Side-chain swaps in a minibinder against a single-stranded DNA-binding protein

An exposed β-strand poses a double chemical problem: its backbone offers hydrogen bonds that call for a matching geometry, while the side chains around it mix greasy surface with charge. Here that strand belongs to a bacterial single-stranded DNA-binding protein, and its partner is a 68-residue minibinder. All structures and binding changes below are computed predictions, not experimental observations.

Target sequence: MFNVNRVTLLGNVTRDPEVRATKTGVAVSSIGFATNRAWRDTEGKLEREPEYHNLVCFGPLAEFAEKRVKKGAPLYVEGRLHTSRYETKKGAPASRTEILVDRFVLLSSRKKGAVEAAAAEEA

Starting binder: GIINLTLDVDKLSLEQIARIAISIVEEYGEPGKLIKARIPLKSGYDYYFDIVKEDNAISLPVSEEKRQ

A model of the two together, with the target as the first chain:
């Protein structure tokens, strides 16, 4: 049986990462993430639609994200889809699809100003 | 050591830059080690990459300079 489950995204972080630990002490980070699509409609008008994603990182990657990733950060992300099933408080079946991150590239600029100042403070 | 890559293109997109950085890290990367790379473009600009790998995260500050 042949299976492919791969996701590649380039976009921006929508809020500072939230970090927690599993019951075994492994770090887990949830990262809100946005991509945008744009197209022209039948009248030639430029339309834009943001799409929002939930990224999940584990272990050292989650710790890196907590330390280095901030709201607005541009990321190139590789991962896979994961859908979990659960019940709401009212007992209704529900599901959530997240992206489990295999790796990411933090695309920062060395332009003069805030990026260099932030890097110096972390060191 | 700086890694020089010659590409026959005028510019690179952010996606292309990210994929190049991943390839460099896969070939030369060691955790926490700084890798410097230069890509001269046909447009007369050079891109400079400072690449640091930390587990499955890559930090990639990029700058460009007009070639003299």
């Amino acid at each position: 049986m042949f299976n492919v489950n791969r996701v590649t995204l380039l976009g921006n972080v929508t809020r500072d990462p939230e970090v927690r630990a599993t019951k075994t002490g492994v770090a887990v980070s949830s990262i809100g993430f946005a991509t945008n699509r744009a197209w022209r409609d039948t009248e030639g008008k430029l339309e834009r639609e943001p799409e929002y994603h939930n990224l999940v990182c584990f272990g050292p990657l989650a710790e890196f994200a907590e330390k280095r990733v901030k709201k607005g950060a541009p990321l190139y992300v590789e991962g896979r889809l994961h859908t979990s099933r659960y019940e709401t408080k009212k007992g209704a079946p529900a599901s959530r699809t997240e992206i489990l991150v295999d790796r990411f590239v933090l695309l920062s600029s060395r332009k003069k100003g805030a990026v260099e100042a932030a890097a110096a403070e972390e060191a | 050591g700086i890694i020089n890559l010659t590409l026959d293109v005028d510019k690179l997109s952010l996606e292309q830059i990210a994929r190049i950085a991943i390839s460099i890290v896969e070939e030369y990367g060691e955790p926490g080690k700084l890798i410097k790379a230069r890509i001269p473009l046909k447009s007369g600009y050079d891109y400079y990459f400072d690449i640091v790998k930390e587990d499955n995260a890559i930090s990639l500050p990029v700058s460009e300079e007009k070639r003299q």

In the starting model, the binder's third strand pairs with the backbone of target F104 and L106, and its first helix lies across target Y76, R103 and V105. Each variant is built from, and compared with, the best design so far, called the working design.

Variant 1. After N56K, the binder is predicted to hold the target far more loosely than the working design does. Binder N56, in the loop before the third strand, hydrogen-bonds to the backbone of target D102 and F104 and rests against R103. The variant cannot be placed reliably, but lysine plausibly loses asparagine's short polar reach and brings a positive charge near that arginine. The swap is dropped.

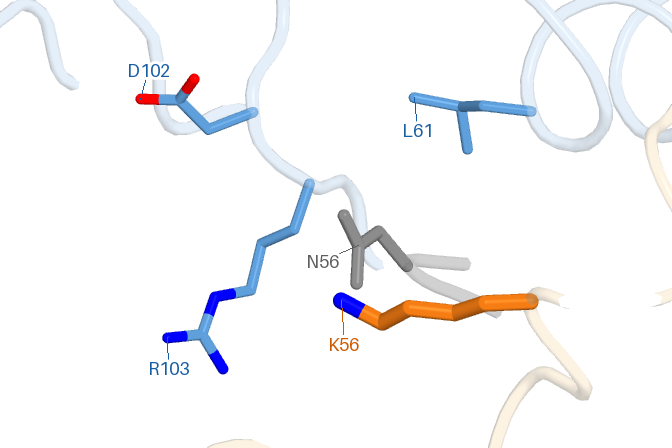
N56K laid onto the earlier pose near target L61, D102 and R103, with the old side chain gray, the new one orange and target residues blue. These views use one predicted model apiece and draw its polar contacts as dashes; only those that persist from model to model count as bonds in the text.

Variant 2. Bearing I22Q and N56W, the binder is expected to bind much less strongly, and its position becomes uncertain. Binder I22 lies against target Y76, R103 and V105, so glutamine puts a polar group on a largely greasy patch, while tryptophan replaces a small hydrogen-bonding residue with a bulky ring. Either could be responsible, and neither is kept.

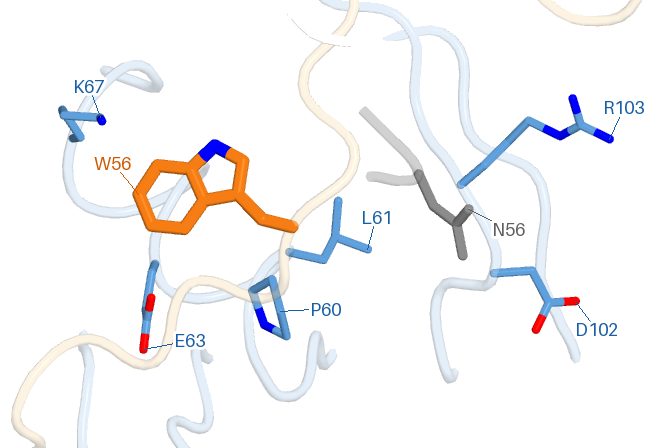
N56W laid onto the earlier pose near target P60, L61, D102 and R103.

Variant 3. If you make L14Y and E54W, predicted binding goes down. Binder L14 only grazes target L10, and binder E54 leans on the ring of target F64. Two larger aromatics might seem to offer more contact, but no dependable pose emerges to show what either does. Both are discarded.

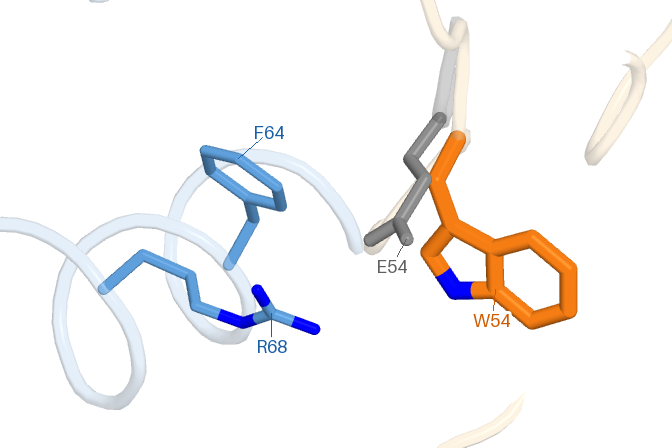
E54W laid onto the earlier pose beside target F64 and R68.

Variant 4. With I58W introduced, computed affinity falls sharply. Binder I58 sits in the middle of the strand pairing, its backbone bonded to target F104 and L106 and its side chain against V105. The variant's placement is unreliable, though an indole ring may be too broad to let the strands meet. Isoleucine stays.

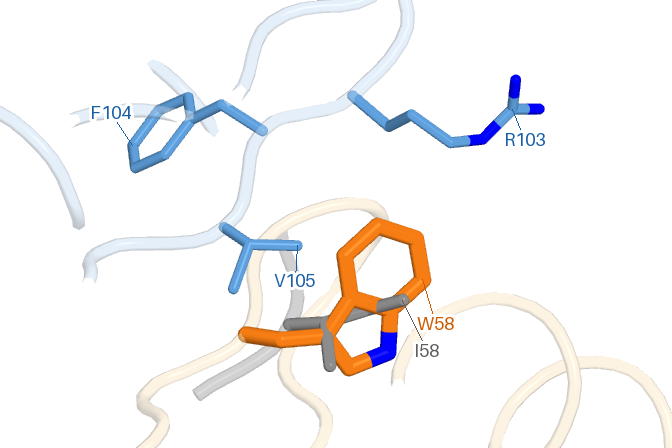
I58W with target R103, F104 and V105.

Variant 5. The binder bearing A57V is predicted to engage the target less tightly than the working design. The methyl group of binder A57 nestles against target F64 and F104. With no trustworthy pose for valine, the inference is that these rings leave little room for two more carbons. Alanine is retained.

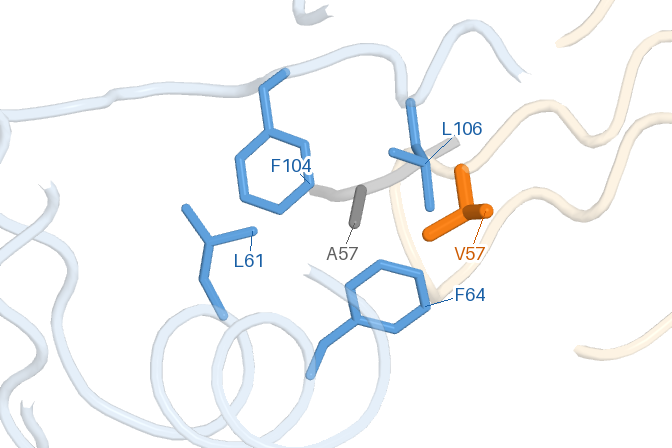
A57V laid onto the earlier pose among target L61, F64, F104 and L106.

Variant 6. After A18W, the binder's modelled hold on the target is looser. Binder A18 faces target Y76 and V105 from the first helix, where a small side chain allows a close approach. Tryptophan may prop the helix away, although the variant's pose is too uncertain to confirm this. It is not kept.

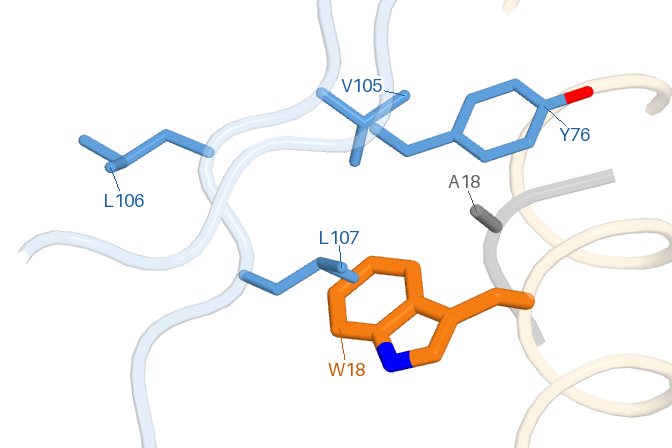
A18W laid onto the earlier pose near target Y76, V105 and L107.

Variant 7. Bearing I58M, the binder is predicted to bind far less strongly, with no settled pose. Methionine is hydrophobic and close to isoleucine in volume, so bulk alone cannot explain both swaps at this position. Like tryptophan, it lacks the branch at the β-carbon that suits a strand and may help binder I58 fit against target V105. The working design is unchanged.

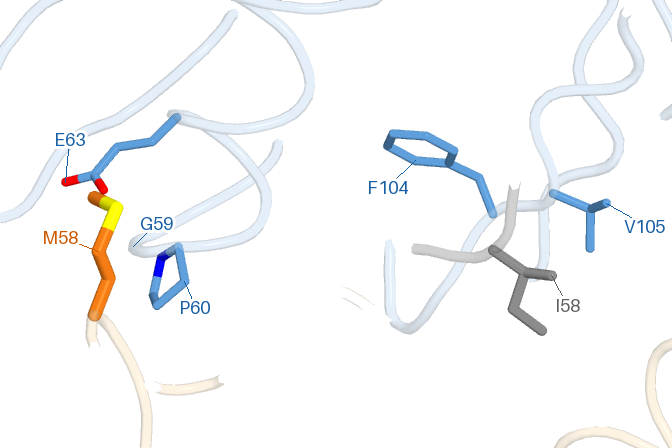
I58M laid onto the earlier pose near target P60, F104 and V105.

Variant 8. If you make A18F and D50S, expected binding drops steeply. The first swap again puts a ring where binder A18 meets target Y76 and V105; the second removes the charge with which binder D50 forms a salt bridge to target R110. The model cannot place this variant with confidence, and the two effects cannot be separated. Both swaps are dropped.

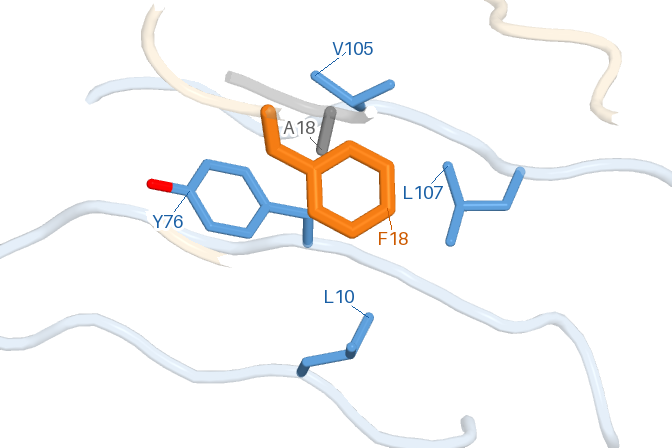
A18F with target L10, Y76, V105 and L107.

Variant 9. With L14I and E26V introduced, predicted affinity falls and the pose becomes doubtful. Binder L14 has only a glancing contact with target L10, whereas binder E26 forms a salt bridge with target R103 that valine cannot make. Both new residues are also β-branched, which helices tend to dislike, so the lost charge is only one candidate cause. Neither is carried forward.

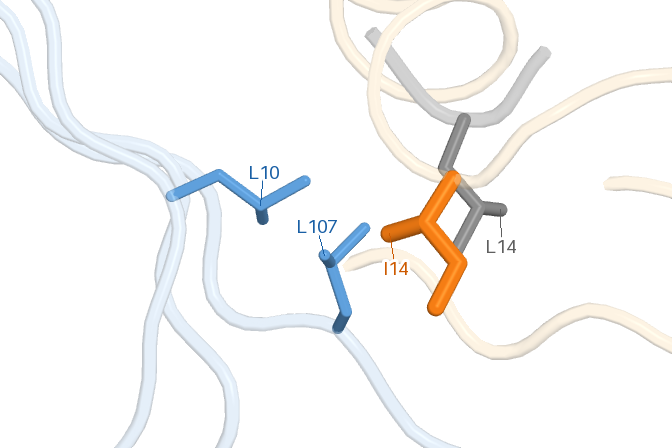
L14I near target L10 and L107.

Variant 10. The binder bearing I58L and P61I is predicted to engage the target far more tightly than the working design. Binder L58 keeps the backbone bonds to target F104 and L106 and the contact with V105, and binder I61 lies against target R110 as proline did. The difference appears next door, where binder V62 gains backbone hydrogen bonds to target S108 and R110, lengthening the pairing. Proline's ring restricts the backbone, so its removal may let the strand continue, but this variant alone cannot divide the credit. Both swaps enter the working design.

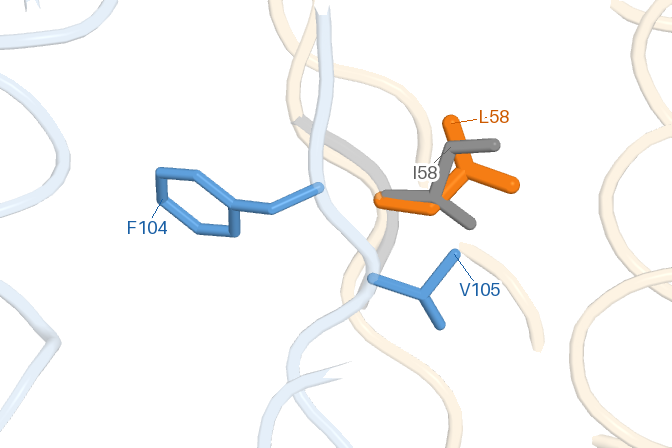
I58L beside target F104 and V105.

Variant 11. After A57M, the binder is expected to hold on much more loosely, and it cannot be docked with confidence. Methionine is flexible, yet it fares poorly, as valine did. Both results suggest that the space where binder A57 meets target F64 and F104 takes little more than a methyl group. Alanine remains.

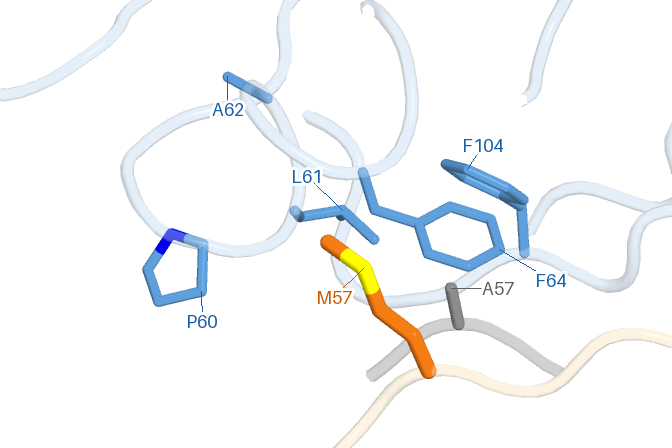
A57M laid onto the earlier pose among target P60, L61, F64 and F104.

Variant 12. Bearing E54D, the binder binds with essentially unchanged predicted strength. Aspartate keeps the negative charge and, though one carbon shorter, still touches target F64 as binder E54 does. This contact seems tolerant of a small change in length. With nothing gained, the working design keeps glutamate.

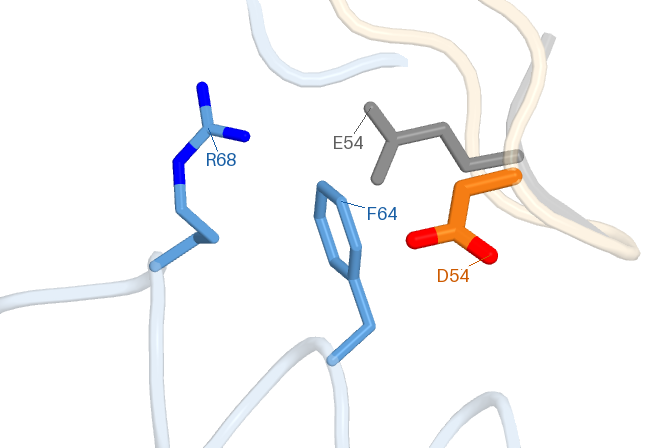
E54D beside target F64 and R68.

Variant 13. If you make I22N, computed binding goes down a long way. Binder I22 sits firmly on target Y76, R103 and V105, whereas asparagine merely brushes Y76, E78 and V105. A small polar amide apparently cannot replace the hydrophobic cover that isoleucine gives this patch. The swap is rejected.

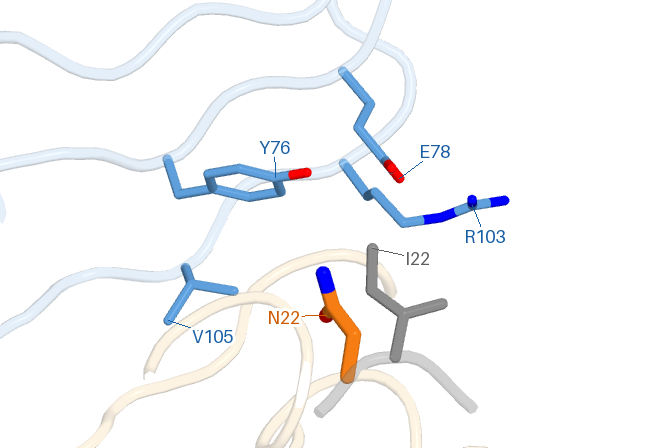
I22N with target Y76, E78, R103 and V105.

Variant 14. With L58I introduced, predicted affinity rises. Both residues bond to the backbone of target F104 and L106 and touch V105, and binder N56 even loses its contact with target R103, so the contacts do not explain the gain. Isoleucine's preference for strands might, which would also fit the tryptophan and methionine results. This becomes the working design. It differs from the start only by P61I, so that swap can now be credited with the earlier improvement.

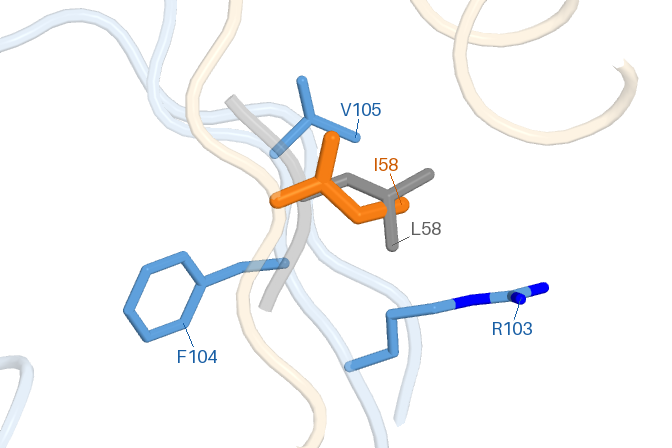
L58I with target R103, F104 and V105.

Variant 15. The binder bearing A18Y and I58L is predicted to engage the target far less tightly, and its placement is unreliable. Leucine at binder position 58, against target V105, gives back the gain just made. The size of the drop suggests a further cost from tyrosine, probably crowding where binder A18 touches target Y76. Neither swap is kept.

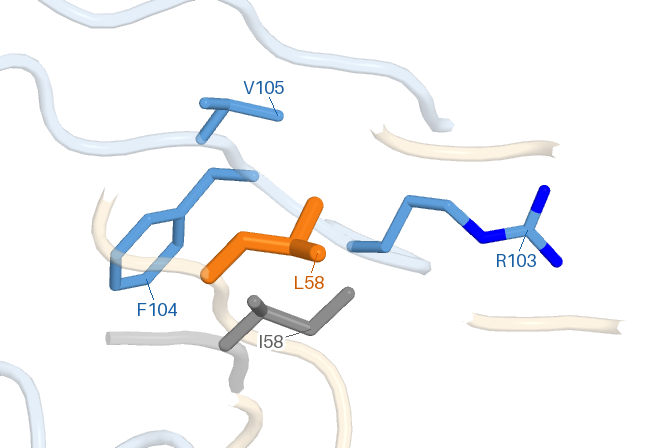
I58L with target R103, F104 and V105.

Variant 16. After I61R, the binder's predicted grip loosens. Arginine lies against target S109 and R110 just as binder I61 does, and binder L14 even gains a contact with target A119, so lost contacts are not the explanation. A positive charge beside target R110 may be repelled, and arginine favors strands less than isoleucine does. The working design keeps I61.

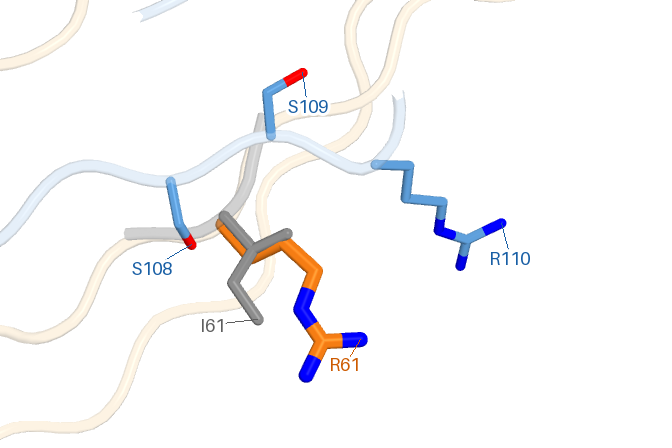
I61R beside target S108, S109 and R110.

Variant 17. Bearing A18K, the binder is expected to bind far less strongly, with no reliable pose. Lysine would force a long, charged chain into the spot where binder A18 meets target Y76. Every variant that enlarges this residue scores below the design it came from, which points to a shortage of space. Alanine stays.

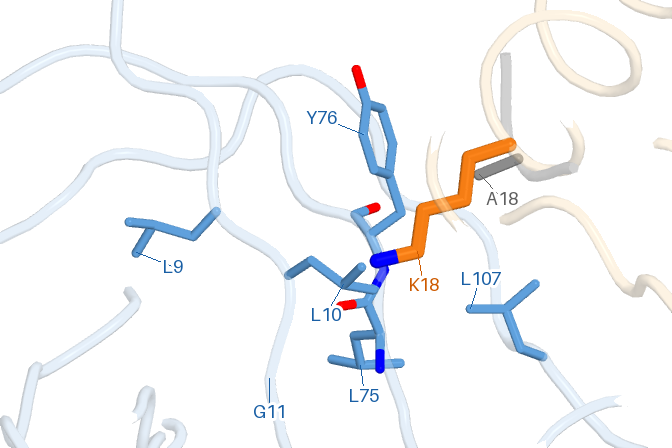
A18K laid onto the earlier pose near target L10, Y76 and L107.

Variant 18. If you make V62T, predicted binding stays about where it is. Threonine preserves the backbone bonds from binder V62 to target S108 and R110 and adds a side-chain hydrogen bond to the backbone of S108. That bond may only repay the cost of taking a hydroxyl out of water. Valine is retained.

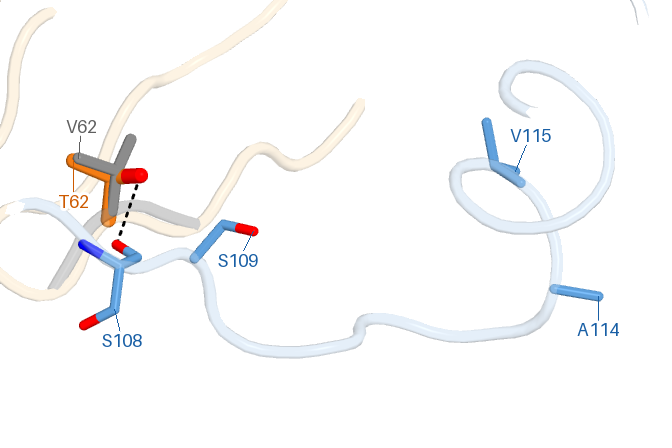
V62T near target S108, S109, A114 and V115.

The best design overall is variant 14, the starting binder with P61I alone. It is predicted to bind far more tightly than the start, and its interface is modelled with confidence.

Final binder: GIINLTLDVDKLSLEQIARIAISIVEEYGEPGKLIKARIPLKSGYDYYFDIVKEDNAISLIVSEEKRQ

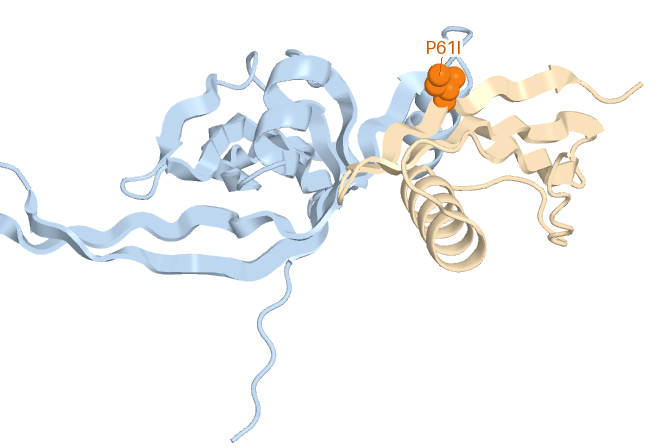
The whole final complex, with the target pale blue, the binder pale orange and the changed side chain, binder I61, as orange spheres.

The predictions favor a binder that pairs a long, unbroken strand with the target backbone from F104 to R110, using binder positions 56, 58, 60 and 62. Isoleucine is the preferred residue tested at binder position 58, against target V105, and at 61, where proline seems to cut the pairing short and arginine is less suitable. Binder position 62 accepts valine or threonine, and position 56 is best left as asparagine, bonded to the backbone of target D102.

Around that strand, the models favor alanine at binder positions 18 and 57, facing target Y76 and the F64 and F104 rings respectively, and a hydrophobic residue such as isoleucine at 22. Binder E26 and D50 pair with target R103 and R110 and seem worth keeping, although neither is tested alone. Binder position 54 takes either acid, with glutamate reaching target R68 in the final model. The things to avoid are larger side chains at the two alanines, a polar residue on the Y76 and V105 patch, and positive charges next to the target's arginines.